# Designing a minibinder for a putative pterin-4-alpha-carbinolamine dehydratase

The target is a putative pterin-4-alpha-carbinolamine dehydratase from Thermoactinomycetaceae.

Target sequence: MKLKPEEIEARLCDFPEWSQQNGKMTRIFRFDTYLDGVRFVQRTADIAEELNHHPDMLLSYGQVEVSVTTHDAGGITEKDFELAHRIEEAG

Starting binder sequence: GQYEPFIERVEQDGKYVLVSAKNLKKGSSVAVYRRDEDEEEWTEVREIEVTSDGDVTFRFRVPEDRDFKIKVIIIPEQQ

In silico complex, binder last:
């Protein structure tokens, strides 16, 4: 179920490296090397498959931009916060 | 213009500050600086890159054991 703005704001206390942007939870992960970013993308993809909930990822030199939302809910849900939590544990 | 980007909210709730900004353009940033009481220098404590046009909301942690000031600025997209 889509979270209300105040619910998202409350949950962001636990996710200080993330922001809400245009209905998506967003974080940029930075790496010393390009290949560390590739490895992070692979780890994140494995988590996404396990949860059956998938982020958008943009791999660039030294960083990966991760964006998560629940498309069929039209916004951010608890699934997005669960995915973000799991990504932080693996990252 | 009537759609200029702006900082809507900077609100402390315990050990967190909420920042809300509106009408941002992709490629701009919202930067947060903190200066503790009795210090002369501002320290950047957060910078959020805007990845899509629109609004941004985030929280960041602040000290509980001292007074401080917060400055939030919008850094426009470099052309």
């Amino acid at each position: 179920m889509k979270l209300k703005p105040e619910e998202i704001e409350a949950r962001l206390c636990d996710f200080p490296e993330w922001s809400q942007q245009n209905g998506k939870m967003t974080r940029i992960f930075r790496f010393d090397t390009y290949l560390d970013g590739v490895r992070f993308v692979q780890r994140t993809a494995d988590i996404a498959e396990e949860l059956n909930h998938h982020p958008d990822m943009l791999l660039s030199y030294g960083q990966v931009e991760v964006s998560v939302t629940t498309h069929d809910a039209g916004g951010i849900t608890e699934k997005d916060f669960e995915l973000a939590h799991r990504i932080e544990e693996a990252g | 213009g009537q759609y200029e980007p702006f900082i809507e909210r900077v609100e402390q709730d315990g050990k967190y500050v909420l920042v809300s900004a509106k009408n941002l353009k992709k490629g701009s940033s919202v930067a947060v600086y903190r200066r503790d009481e009795d210090e002369e220098e501002w320290t950047e404590v957060r910078e959020i890159e805007v990845t899509s046009d629109g609004d941004v909301t985030f929280r960041f942690r602040v000290p509980e054991d001292r007074d401080f000031k917060i400055k939030v600025i919008i850094i426009p997209e470099q052309q």

Every structure and binding effect here is a computer prediction, not a measurement.

## Binder strands facing the target's helix and strands

Q: The first trial gives the binder serine in place of Leu18, lysine in place of Glu49 and asparagine in place of Thr57. What happens?

A: Computed binding goes down, and no reliable complex emerges. Originally, Leu18 rests on target Glu9, Glu49 meets target Gln21 and Ile28, and Thr57 pairs backbones with target Gln20. The loss cannot be assigned to any one mutation.

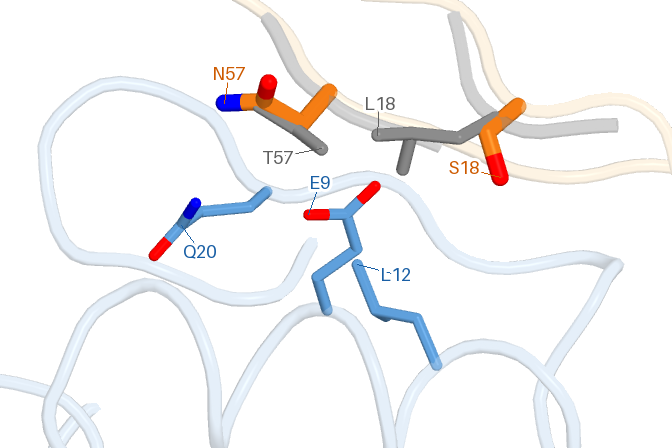
Asparagine in place of Thr57 and serine in place of Leu18, with old side chains gray, new ones orange and target Glu9, Leu12 and Gln20 blue. Throughout, dashed lines are the polar contacts of just the one model drawn; the discussion ignores those that don't recur across predictions.

Q: What about asparagine in place of Arg9, leucine in place of Ile48 and isoleucine in place of Arg59?

A: Again computed binding goes down, with the binder's placement uncertain. Arg9 forms a salt bridge with target Glu9, Arg59 hydrogen-bonds to that residue's backbone, and Ile48 lies against target Ser19. Removing both arginines near an acidic residue may contribute. The starting sequence remains the working design.

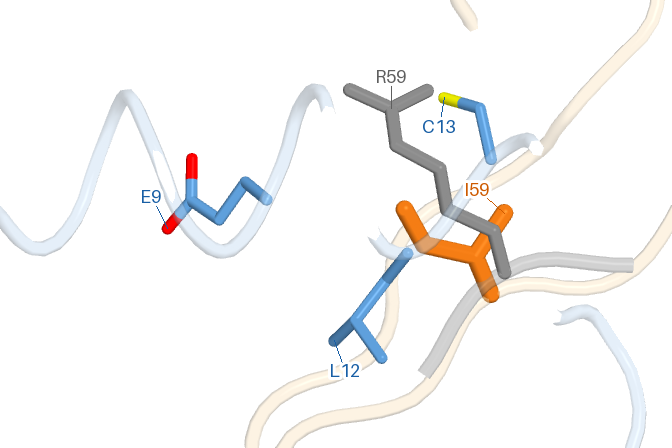
Isoleucine in place of Arg59, with target Glu9, Leu12 and Cys13.

Q: How does the binder fare with valine in place of Ile48, valine in place of Glu49 and histidine in place of Arg59?

A: Computed binding goes up, and all three mutations enter the working design. His59 gives up arginine's hydrogen bond but lies against target Glu9, Leu12 and Cys13, a helical patch that may suit a compact ring. Val49 preserves glutamate's contacts, while the shorter Val48 only grazes target Ser19 and Gln21. The credit cannot be divided.

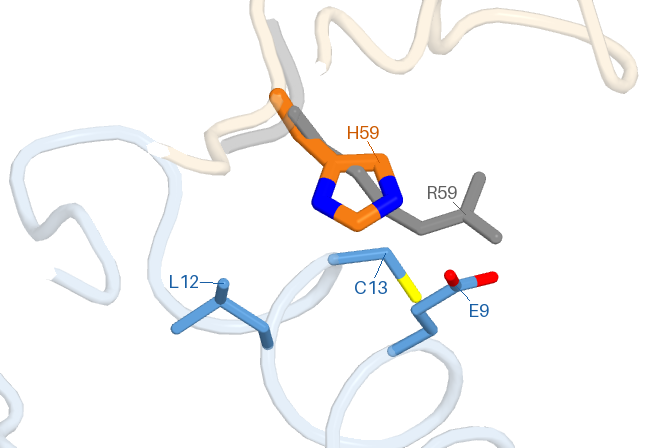
Histidine in place of Arg59, with target Glu9, Leu12 and Cys13.

Q: What does methionine in place of Leu18 do alone?

A: It sends computed binding down. Leucine sits against target Glu9, whereas methionine hardly reaches it, so the branched shape probably fits better. Binder Arg46 also shifts a backbone hydrogen bond from target Glu17 to Trp18.

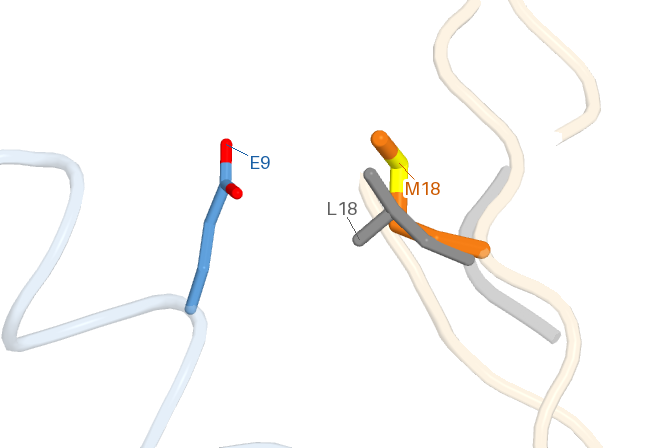
Methionine in place of Leu18, with target Glu9.

## The binder's loop and flanking strands

Q: What follows from asparagine in place of Arg46, valine in place of Thr51 and tyrosine in place of Phe60?

A: Up goes computed binding, and the working design takes all three. Val51 loses threonine's side-chain hydrogen bond to target Gln21 but keeps the backbone one, and still lies against target Thr26 and Glu65. Asn46 abandons arginine's bonds to target Pro16 and Glu17, position 60 makes no lasting contact either way, and binder Arg61 settles against target Pro16. These contacts do not clearly explain the gain.

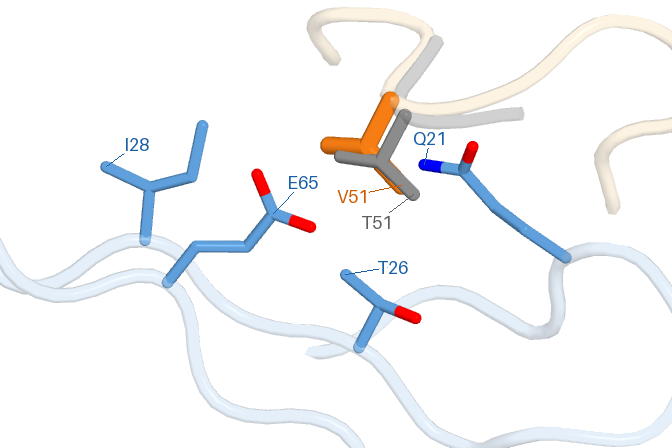
Valine in place of Thr51, with target Gln21, Thr26, Ile28 and Glu65.

Q: Suppose the binder takes leucine in place of Ser52, asparagine in place of Asp53 and methionine in place of Phe58?

A: Computed binding goes down sharply. Leucine cannot make serine's hydrogen bond to target Asn22, although Asn53 keeps its backbone bond there. Met58 only brushes target Ser19, which phenylalanine presses against. Either loss could matter.

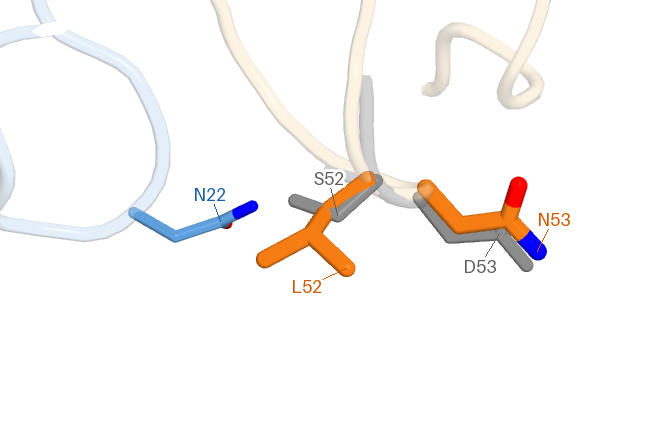
Leucine in place of Ser52 and asparagine in place of Asp53, with target Asn22.

Q: What is the effect of aspartate in place of Val49?

A: Computed binding holds about level, and Val49 stays. Aspartate keeps the backbone bond to target Gln21 and the contact with target Ile28, and adds a salt bridge to target Arg30. The cost of stripping water from the charges may cancel their attraction.

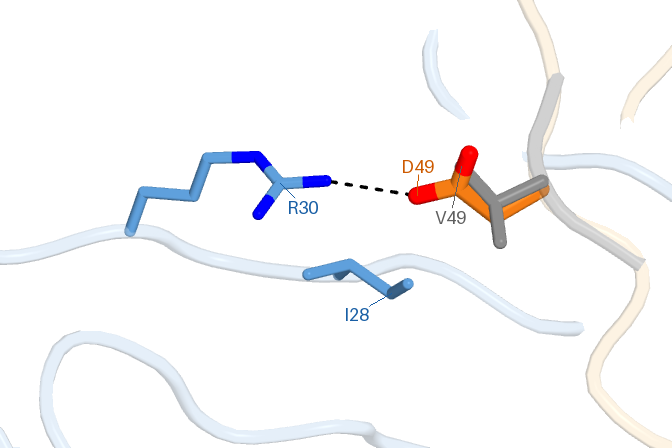
Aspartate in place of Val49, with target Ile28 and Arg30.

Q: What comes of phenylalanine in place of Val49, alanine in place of Val56 and tyrosine in place of Phe58?

A: Computed binding goes far down, with no dependable binding arrangement. The original residues touch target Ile28, Gln21 and Ser19, respectively. Enlarging two side chains while shrinking another may spoil the fit along the target's strands.

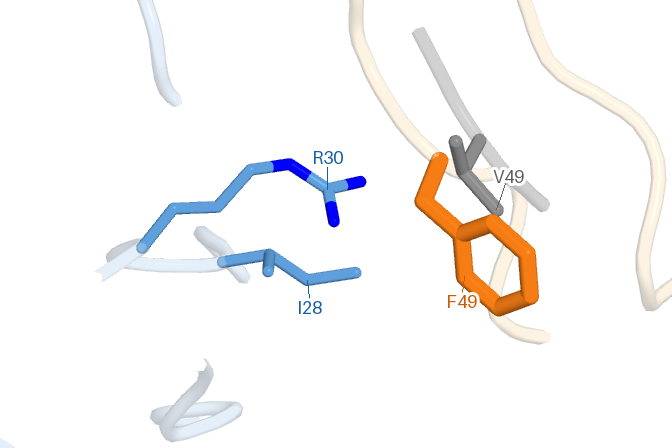
Phenylalanine in place of Val49, with target Ile28 and Arg30.

Q: And glutamate in place of Val49, restoring the starting residue?

A: There is little change in computed binding, so valine remains. Like aspartate, glutamate keeps the contacts with target Gln21 and Ile28 and forms a salt bridge with target Arg30. This suggests that Val49 was not the main source of the gain when it arrived.

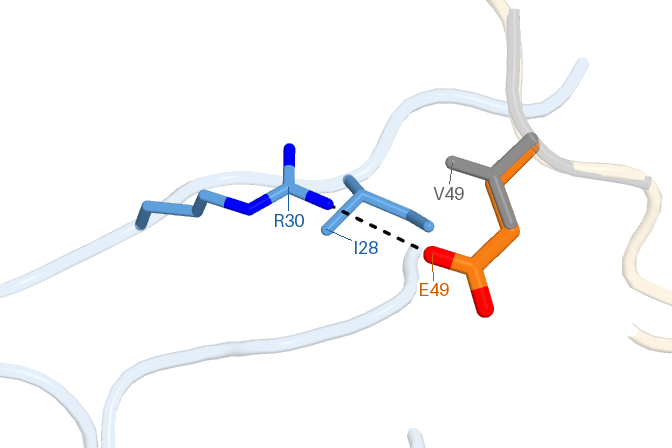
Glutamate in place of Val49, with target Ile28 and Arg30.

Q: How do aspartate in place of Tyr16, asparagine in place of Asp53 and arginine in place of Gly54 work together?

A: They take computed binding steeply down, leaving the complex poorly defined. In the working design, Tyr16 covers target Cys13, while Asp53 and Gly54 sit by target Asn22. Losing the ring could hurt, as could replacing a glycine that may let the loop turn tightly.

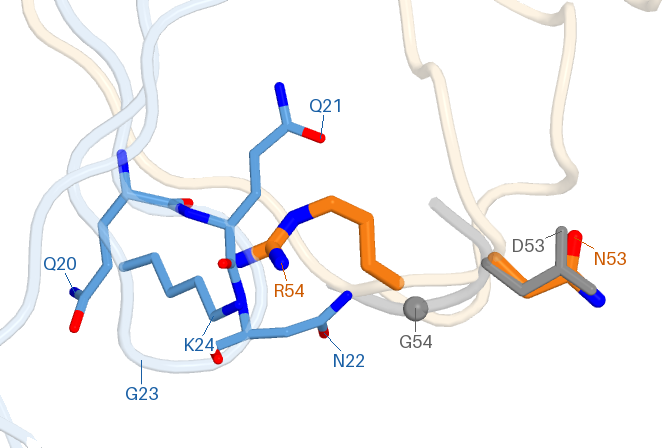
Arginine in place of Gly54 and asparagine in place of Asp53, overlaid on the earlier design's pose, with target Gln20 through Lys24.

## Around target Glu9, Leu12 and Ser19

Q: What results from tyrosine in place of Arg9, arginine in place of Tyr16 and isoleucine in place of Val48?

A: Computed binding goes down. Tyr9 offers target Glu9 a hydrogen bond where arginine made a salt bridge, and the missing charge may be costly. Arg16 still touches target Cys13, and Ile48 contacts target Ser19 more fully than valine does.

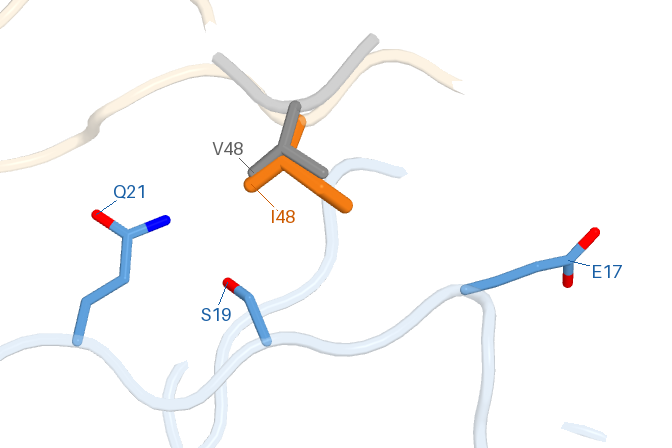
Isoleucine in place of Val48, with target Glu17, Ser19 and Gln21.

Q: What does leucine in place of Thr57 do by itself?

A: With this mutation computed binding goes up, and Leu57 joins the working design. The backbone pairing with target Gln20 persists, and the longer side chain now reaches target Glu9 and Leu12. Burying nonpolar surface against that leucine and the glutamate's carbon chain probably explains the gain.

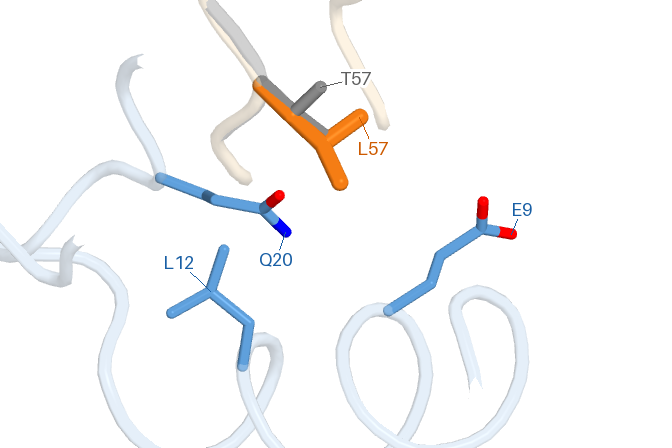
Leucine in place of Thr57, with target Glu9, Leu12 and Gln20.

Q: What about proline in place of Arg9, leucine in place of Val48 and isoleucine in place of Arg61?

A: Computed binding goes down a long way. Leu48 and Ile61 make fuller contact with target Ser19 and Pro16, respectively, but the salt bridge to target Glu9 disappears, as does binder Asp55's backbone bond to target Asn22. Proline, lacking an amide hydrogen, may also distort its strand.

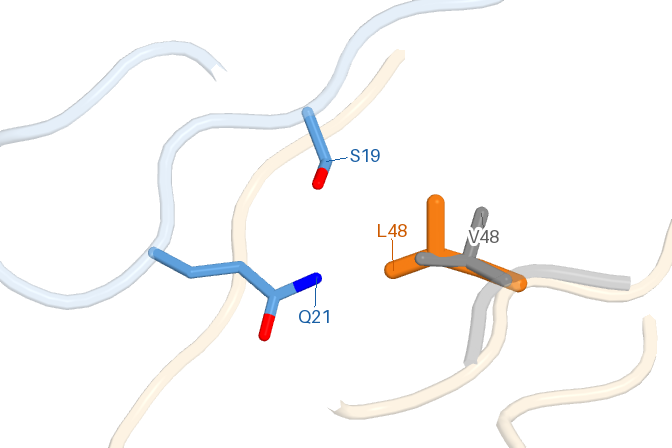
Leucine in place of Val48, with target Ser19 and Gln21.

## Along target Ser19 to Asn22

Q: How does the design respond to threonine in place of Val50, threonine in place of Asp55 and serine in place of Val56?

A: Computed binding goes down heavily, and the binder has no trustworthy position. Val56 normally leans on target Gln21, Val50 skims it, and Asp55's backbone bonds to target Asn22. Making both valines polar may weaken that contact or the binder's own fold.

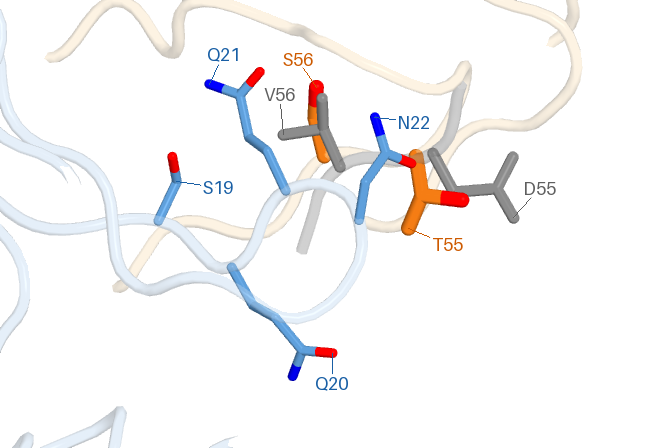
Threonine in place of Asp55 and serine in place of Val56, overlaid on the earlier design's pose, with target Ser19 through Asn22.

Q: What does leucine in place of Phe58 do alone?

A: Down goes computed binding. Leucine scarcely meets target Ser19, and binder His59 loses touch with target Glu9. New contacts from binder Tyr16 to target Asp14 and binder Val48 to target Ser19 do not compensate. Phenylalanine's broad, nonpolar ring seems to fill this spot better.

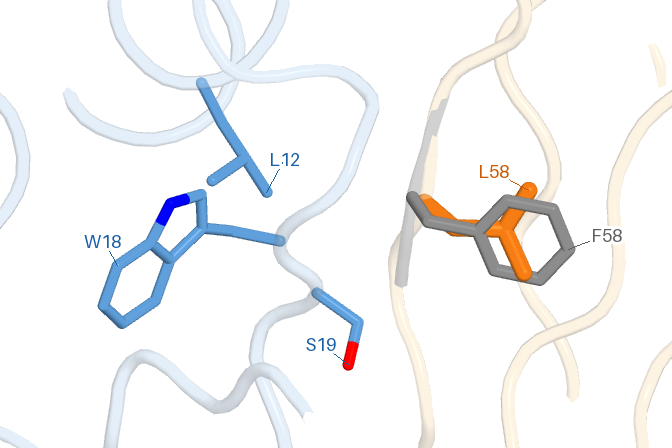
Leucine in place of Phe58, with target Leu12, Trp18 and Ser19.

Q: What follows from histidine in place of Ser52, threonine in place of Asp53 and histidine in place of Phe58?

A: Computed binding goes down. His52 trades serine's bond to target Asn22 for contacts with target Gln21, Lys24, Thr26 and Ser67, while Thr53 keeps its backbone bond. His58 adds hydrogen bonds to the backbone of target Pro16 and Trp18. However, binder Tyr16 leaves target Cys13, binder Val49 leaves target Ile28, and binder Glu11 nears the like-charged target Glu9. The new contacts may come at the price of a shifted fit.

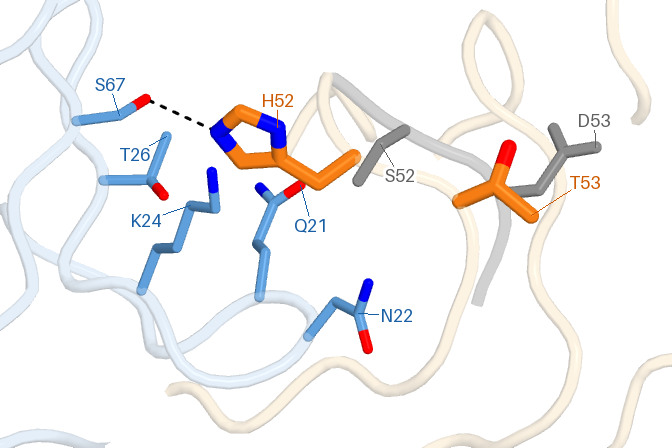
Histidine in place of Ser52 and threonine in place of Asp53, with target Gln21, Asn22, Lys24, Thr26 and Ser67.

Q: Suppose the binder has aspartate in place of Val51, asparagine in place of Gly54 and serine in place of Phe58?

A: Computed binding goes down markedly, without a credible complex. Val51 lies against target Thr26 and Glu65, so aspartate there could be repelled by the glutamate. The loop glycine near target Asn22 and the ring over target Ser19 also vanish, so the cause stays open.

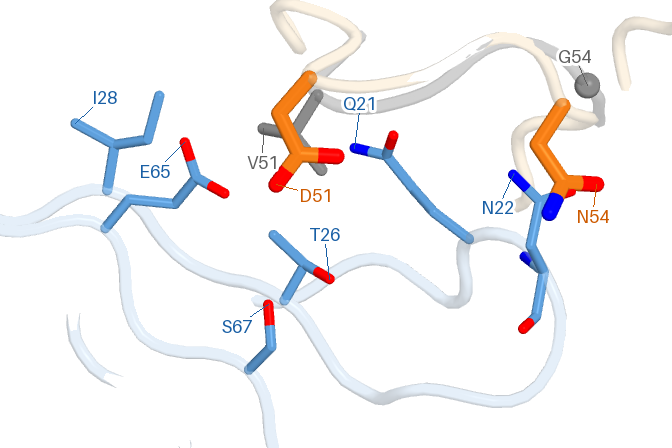
Aspartate in place of Val51 and asparagine in place of Gly54, overlaid on the earlier design's pose, with target Gln21, Asn22, Thr26, Ile28, Glu65 and Ser67.

## Facing the target's Glu9 to Cys13 helix

Q: What happens with tyrosine in place of Arg9, proline in place of Tyr16 and histidine in place of Leu57?

A: Computed binding goes far down. His57 keeps the backbone pairing with target Gln20 but loses leucine's contacts with target Glu9 and Leu12. Tyr9 again replaces a salt bridge with a hydrogen bond. Proline still touches target Cys13, though it may strain the binder's strand.

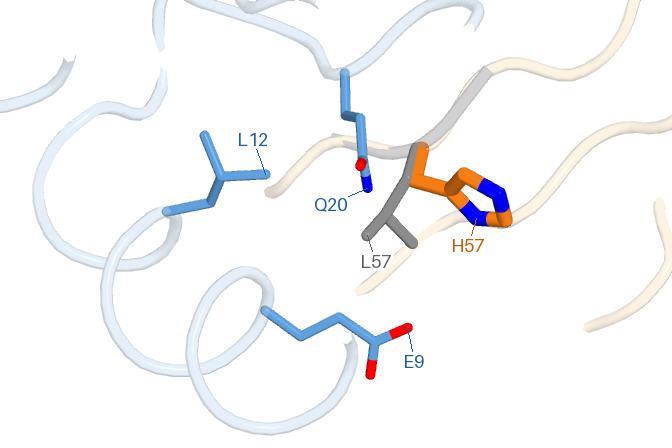
Histidine in place of Leu57, with target Glu9, Leu12 and Gln20.

Q: What is the effect of tyrosine in place of Leu57?

A: This mutation moves computed binding down, and leucine stays. Tyrosine preserves the contacts with target Glu9, Leu12 and Gln20, and binder Tyr16 and His59 gain hydrogen bonds to target Cys13's backbone. But binder Leu18 and His59 both lose contact with target Glu9, suggesting that the larger ring crowds its neighbours.

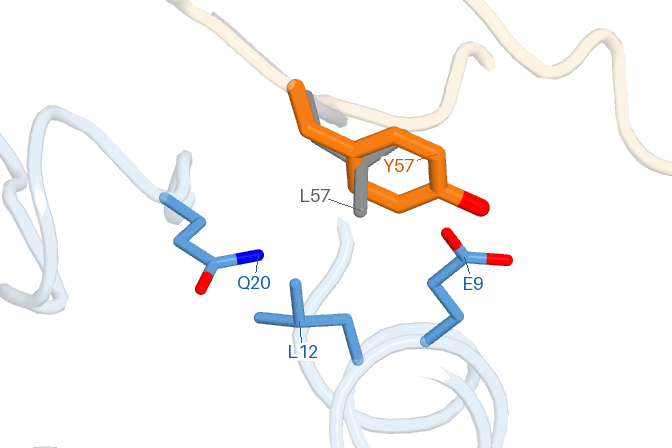
Tyrosine in place of Leu57, with target Glu9, Leu12 and Gln20.

## What the target wants from a binder

The best design carries Asn46, Val48, Val49, Val51, Leu57, His59 and Tyr60. Its computed binding is far above that of the start, and its interface is confidently predicted.

Best binder sequence: GQYEPFIERVEQDGKYVLVSAKNLKKGSSVAVYRRDEDEEEWTEVNEVVVVSDGDVLFHYRVPEDRDFKIKVIIIPEQQ

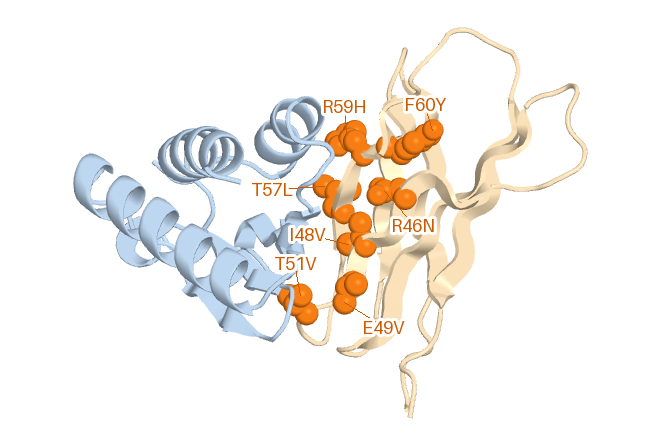
The whole final complex, with the target pale blue, the binder pale orange and side chains that differ from the start as orange spheres.

Against the target's helix, the predictions favor medium-sized, branched, nonpolar side chains at binder positions 18 and 57. Leu57, reaching target Glu9 and Leu12, is the only gain traced to a single mutation. They also favor keeping Arg9's positive charge opposite target Glu9, with Tyr16 and His59 over target Cys13, although this evidence comes from combined mutations.

Along the target's strand and loop, the favored design makes backbone hydrogen bonds from binder positions 49 and 51 to target Gln21, from 57 to target Gln20, and from 53 and 55 to target Asn22. Phe58 covers target Ser19, Val56 rests on target Gln21, and small, polar Ser52 bonds to target Asn22. Position 49 accepts valine, aspartate or glutamate about equally, so a salt bridge to target Arg30 brings no clear predicted benefit.

The predictions argue against methionine at binder position 18, tyrosine at 57 and leucine at 58. Less directly, they discourage prolines in the strands, replacing Gly54, shrinking Val56 and putting an acidic residue at 51, beside target Glu65. Overall, they favor a snug fit that preserves the backbone pairing over simply adding polar contacts.